Scientist: The target is FeoA family protein, from Candidatus Colimorpha enterica.
Target sequence: MTRKMSELKPGQSGRVTELHNTGDIRRRLLDLGFTPGSVVRCIGKSPLGDPTAFSVKGTVIAVRRADSEKITVAAEERKDNYR
Starting VH and VL: VH: EVQLQQSGPELVKPGASVKMSCKASGYAFDFNEMHWNKQSHGKSLEWIGYIWPLYDETGYNHKFKGKATLTVDKSSSTAYMDVRTLTSEDSAVYYCGRTVVFYLKYWGQGTTLTVSS VL: DVLMTQTPLSLPVSLGDQASISCRSSQTLEYSNVNHYLEWYLQKPGQSPKLLIYKASNLESGVPDRFSGSGSGTDFTLKISRVEAEDLGVYYCFQGFQIPHTFGGGTKLEIK
Everything said here about binding rests on computed structure predictions, not on measurements. Numbering residues sequentially along each chain, what does the mutant VH F31->H / VL F97->L do?

Colleague: It is predicted to be harmless, ranking level with the starting design, which remains the baseline. VH F31, in CDR-H1, packs against target R28, L29, L32 and I61; H31 keeps only L32. Nearby, VH D30 loses its salt bridge with target R28, but VH D56 forms one, and L54 packs on R28 and hydrogen-bonds to it through its own backbone. Those new contacts may offset the loss. In CDR-L3, L97 still packs on target P47, as F97 does, and adds L48.

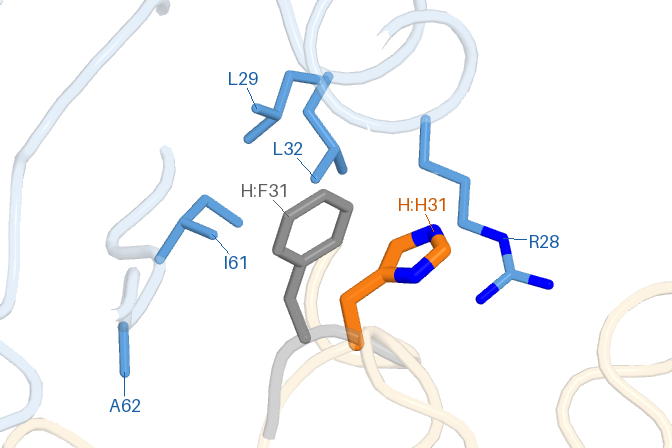
Close-up of VH F31->H, with the old side chain in gray, the new one in orange and target residues R28, L29, L32, I61 and A62 in blue. Each close-up shows one of several predicted models, with close polar atoms joined by dashes; only those that persist from model to model count as bonds in the text.

Scientist: Staying in CDR-L3, what about VL G96->L / F97->I?

Colleague: No real change in silico, so the baseline stands. Position 96 only grazes target P47 with either residue, and I97 packs on P47 just as F97 does. One nonpolar side chain replaces another at 97, which probably explains the tie.

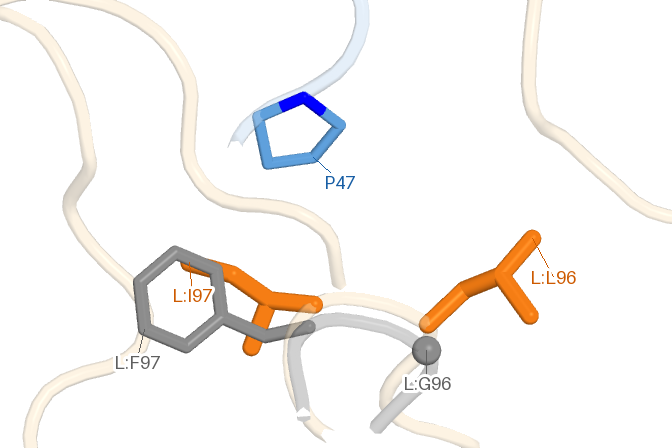
Close-up of VL G96->L / F97->I beside target P47.

Scientist: And VH Y55->W / F102->K?

Colleague: This mutant underperforms the baseline by a wide margin in silico, and the baseline is kept. In CDR-H2, Y55 packs on target I25, R64 and D67, and its side chain hydrogen-bonds to D67 and to the backbone of R64. In CDR-H3, F102 packs on K45, S46, P51, T52, A53 and A62. The mutant's placement isn't predicted reliably, so its new contacts can't be read. A charged lysine probably suits the nonpolar surface of P51, A53 and A62 poorly, but the pair doesn't show which substitution costs more.

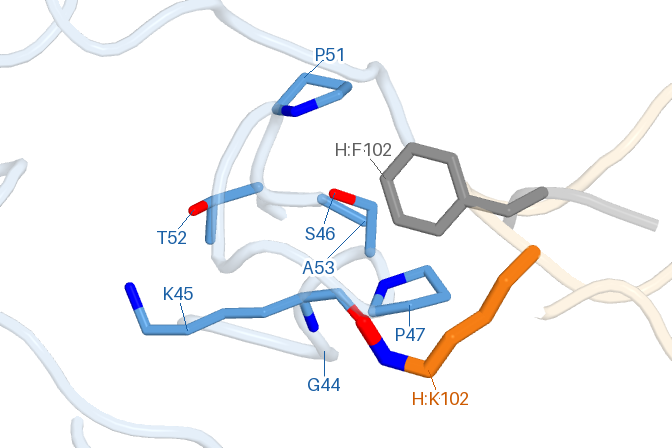
Close-up of VH F102->K with target residues G44, K45, S46, P47, P51, T52 and A53.

Scientist: Next, VH W52->Y / VL F97->Y.

Colleague: Predicted to be harmful, clearly though not drastically; the baseline doesn't move. W52, in CDR-H2, packs on target P51, A62 and R64. Y52 keeps A62 and gains a hydrogen bond to its backbone, but loses the other two. On the light chain, Y97 makes only slight contact with P47 and L48. The smaller ring at 52 may cover too little surface, though the two substitutions can't be separated.

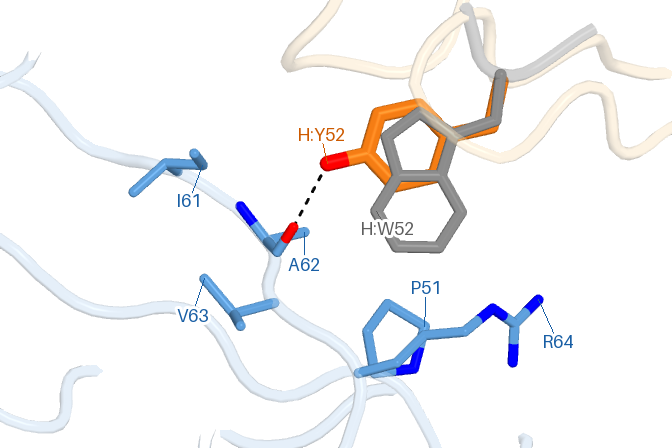
Close-up of VH W52->Y with target residues P51, I61, A62, V63 and R64.

Scientist: How does VH F31->M / E57->M fare?

Colleague: It is predicted to impair binding severely, so the baseline is unchanged. F31 brings its packing on R28, L29, L32 and I61, while E57, in CDR-H2, forms a salt bridge with target R64. Uncharged methionine can't make that bridge, which is a likely part of the cost. The mutant has no dependable predicted pose, and the share due to position 31 stays unknown.

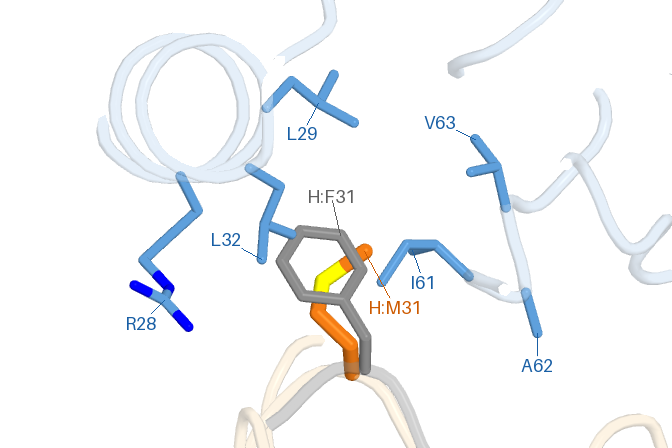
Close-up of VH F31->M with target residues R28, L29, L32, I61, A62 and V63.

Scientist: What of VH L54->A / Y55->F?

Colleague: A large predicted loss, and the baseline holds. L54 packs on target I25, and alanine offers less nonpolar surface there. Phenylalanine keeps the ring of Y55 but lacks the hydroxyl, so it can't replace the hydrogen bonds to D67 and the R64 backbone. Those lost bonds may matter most, but the two substitutions come together and the mutant's pose is unreliable.

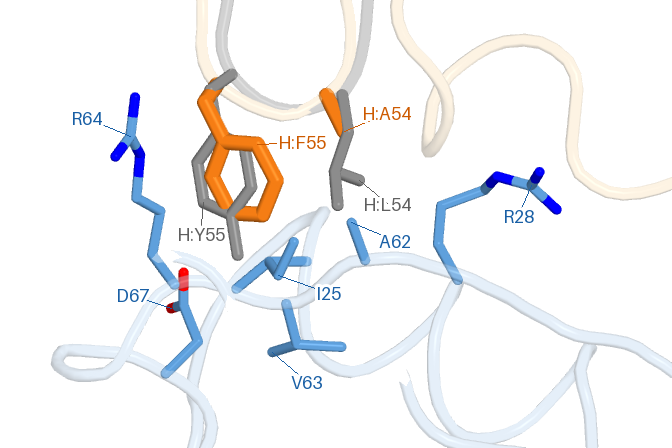
Close-up of VH L54->A / Y55->F with target residues I25, R28, A62, V63, R64 and D67.

Scientist: Now a single substitution in CDR-H3, VH V101->A.

Colleague: It outperforms the baseline in silico and becomes the new baseline. V101 packs on target I43; A101 makes only light contact with I43, A53 and V60. The contacts don't explain the gain. A smaller side chain may simply fit better here, but that is a guess.

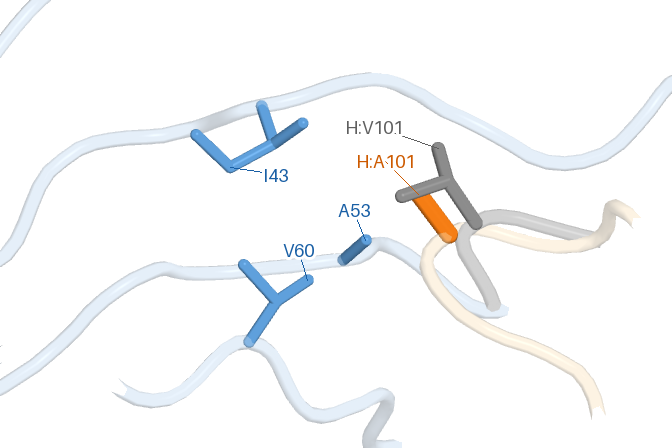
Close-up of VH V101->A with target residues I43, A53 and V60.

Scientist: With A101 in place, what does VH F102->Y do?

Colleague: It is predicted to be strongly harmful, and the A101 design stays the baseline. Y102 still packs on target K45 and S46 and adds G44, but loses P51, T52, A53 and A62. This is a lone substitution, so the loss belongs to it. The added hydroxyl is probably unwelcome against such a largely nonpolar surface.

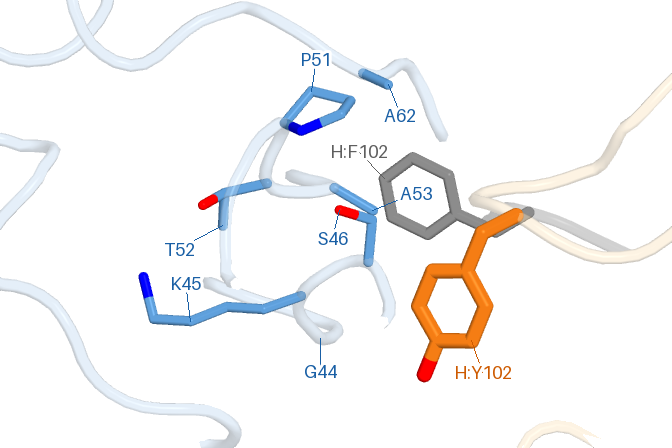
Close-up of VH F102->Y with target residues G44, K45, S46, P51, T52, A53 and A62.

Scientist: And VH F31->Y / Y55->F?

Colleague: It falls far below the baseline in the predictions, so nothing is carried forward. In the baseline, F31 packs on R28, L29, L32, I61 and V63, and its backbone hydrogen-bonds to the backbone of A62. Y55 again supplies hydrogen bonds to D67 and the R64 backbone, which phenylalanine can't make. That loss is a plausible cause, but the mutant's pose is uncertain and F31->Y could contribute.

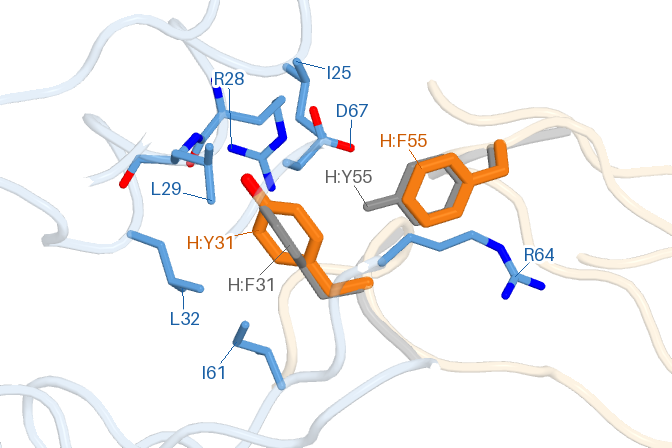
Close-up of VH F31->Y / Y55->F, the mutant laid onto the earlier design's pose, with target residues I25, R28, L29, L32, I61, R64 and D67.

Scientist: Turning to the light chain, what about VL Y31->H / I99->P?

Colleague: This one is predicted to improve binding, and it becomes the baseline. Y31, in CDR-L1, packs on target P47, L48 and G49, whereas H31 only brushes P47. Position 99, in CDR-L3, has no steady target contact before or after. The contacts therefore don't account for the gain, and neither substitution can be credited alone.

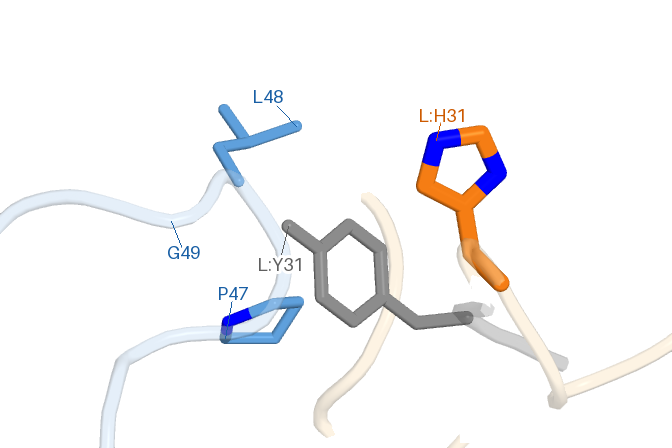
Close-up of VL Y31->H with target residues P47, L48 and G49.

Scientist: On that baseline, VH E33->F / W52->L?

Colleague: The two designs come out level in silico, and the baseline is retained. E33, in CDR-H1, has no steady target contact, while F33 packs on P51 and A62. L52 loses all of W52's packing on P51, A62, V63 and R64. The hydrogen bond from N32 to the V60 backbone also goes, as do F31's contact with V63 and VL F97's with P47. The new aromatic packing at 33 may compensate for these losses.

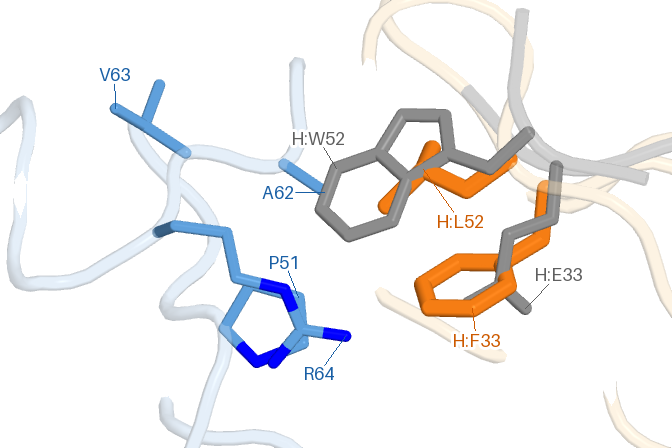
Close-up of VH E33->F / W52->L with target residues P51, A62, V63 and R64.

Scientist: What does VH Y55->W do on its own?

Colleague: It is predicted to be very harmful, and the baseline stays put. W55 still packs on R64, but the contacts with V63 and D67 and both hydrogen bonds disappear. F31 picks up I25, while F31 and W52 each lose V63. Tryptophan is also large and aromatic, so a ring alone doesn't seem to be enough; the missing hydrogen bonds are a likely reason.

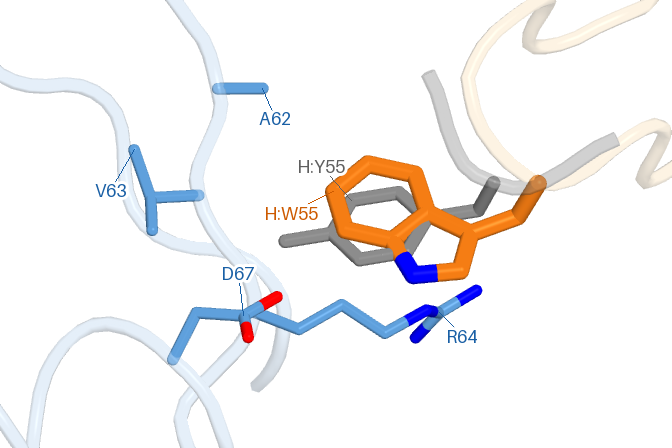
Close-up of VH Y55->W with target residues A62, V63, R64 and D67.

Scientist: Then VH E33->F / L54->I?

Colleague: The mutant outperforms the baseline in silico and replaces it. F33 packs on P51 and A62, where E33 had no steady contact. I54 keeps the packing on I25, and F31 loses V63. Swapping an idle charge for a ring against nonpolar residues probably helps, but L54->I may share the credit.

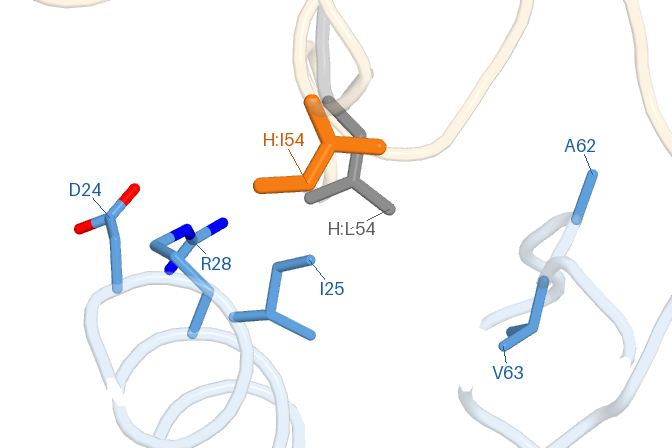
Close-up of VH L54->I with target residues D24, I25, R28, A62 and V63.

Scientist: From there, VH E57->D / VL F97->L?

Colleague: Harmless by prediction, with no gain, so the baseline is kept. D57 preserves the salt bridge with R64, presumably because it carries the same negative charge. L97 touches P47 only lightly, and VL Y37 loses its side-chain hydrogen bond to the backbone of K45.

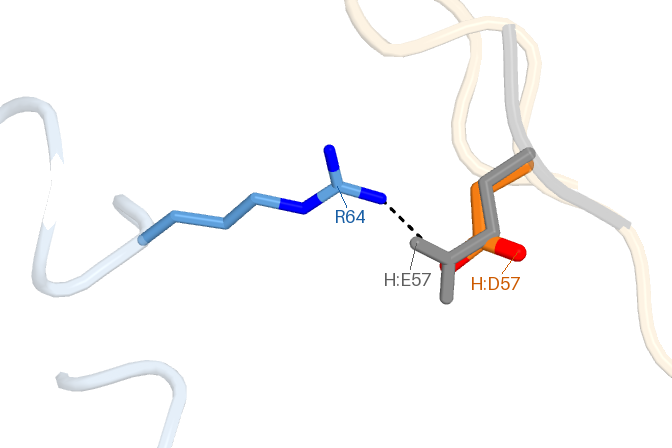
Close-up of VH E57->D with target residue R64.

Scientist: And VH F31->E / Y55->S?

Colleague: It is predicted to impair binding badly, leaving the baseline as it is. Both positions give up an aromatic ring, F31's against R28, L29, L32 and I61 and Y55's against I25, R64 and D67. That is a probable cause, though the pose is unreliable and the two effects can't be divided.

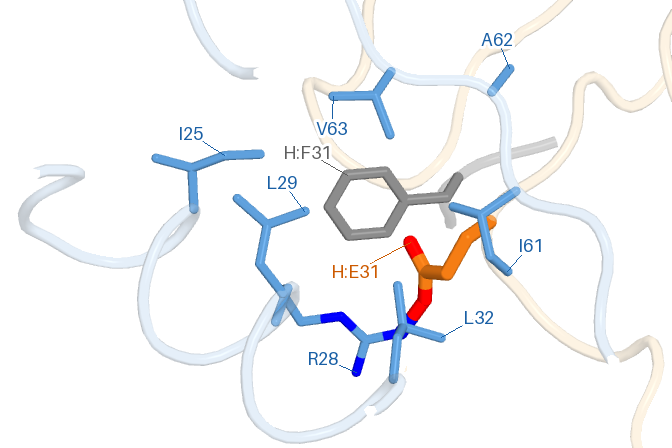
Close-up of VH F31->E with target residues I25, R28, L29, L32, I61, A62 and V63.

Scientist: So which design is the best overall?

Colleague: The one carrying VH E33->F / L54->I / V101->A and VL Y31->H / I99->P. It outperforms the starting design by a large margin in silico, and its interface is predicted with confidence.
Final VH and VL: VH: EVQLQQSGPELVKPGASVKMSCKASGYAFDFNFMHWNKQSHGKSLEWIGYIWPIYDETGYNHKFKGKATLTVDKSSSTAYMDVRTLTSEDSAVYYCGRTVAFYLKYWGQGTTLTVSS VL: DVLMTQTPLSLPVSLGDQASISCRSSQTLEHSNVNHYLEWYLQKPGQSPKLLIYKASNLESGVPDRFSGSGSGTDFTLKISRVEAEDLGVYYCFQGFQPPHTFGGGTKLEIK

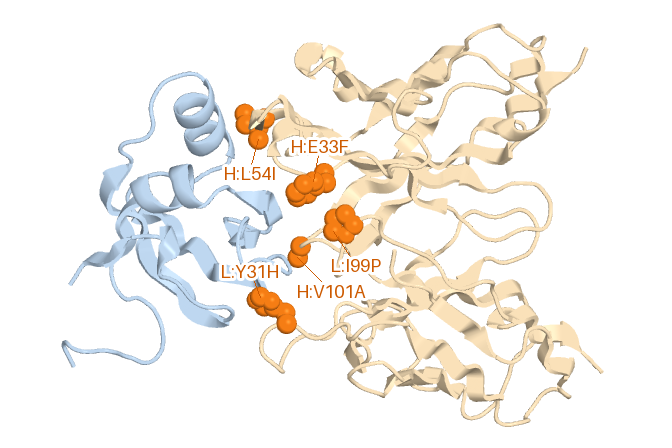
The whole final complex, with the target in pale blue, the binder in pale orange and the side chains that differ from the start as orange spheres.

Scientist: What does this target want from a binder?

Colleague: The predictions favor a heavy chain that does most of the work. Keep VH F102 as phenylalanine: it covers K45 through A62, and tyrosine alone is predicted to be very costly. Keep Y55 too, since it pairs a ring with hydrogen bonds to D67 and the R64 backbone; tryptophan alone fails in silico, and every mutant with phenylalanine or serine there also ranks far lower.

Position 57 wants a negative charge facing R64, and aspartate appears to serve as well as glutamate. At 54, a branched nonpolar side chain suits I25. An aromatic at 33 looks useful against P51 and A62, though it was never tested alone. F31 is the safer choice beside L29, L32 and I61; histidine is tolerated in one pair, while methionine, tyrosine and glutamate appear only in poor pairs. W52 offers broad packing, but its importance is unsettled, because leucine is tolerated alongside F33.

On the light chain, a nonpolar residue at 97 is enough for P47, and Y37 adds a hydrogen bond to the K45 backbone. Above all, avoid putting polar or charged groups against the nonpolar patch under F102, or giving up the hydrogen bonds of Y55. More contact isn't always better, either: V101->A is predicted to help despite looser packing.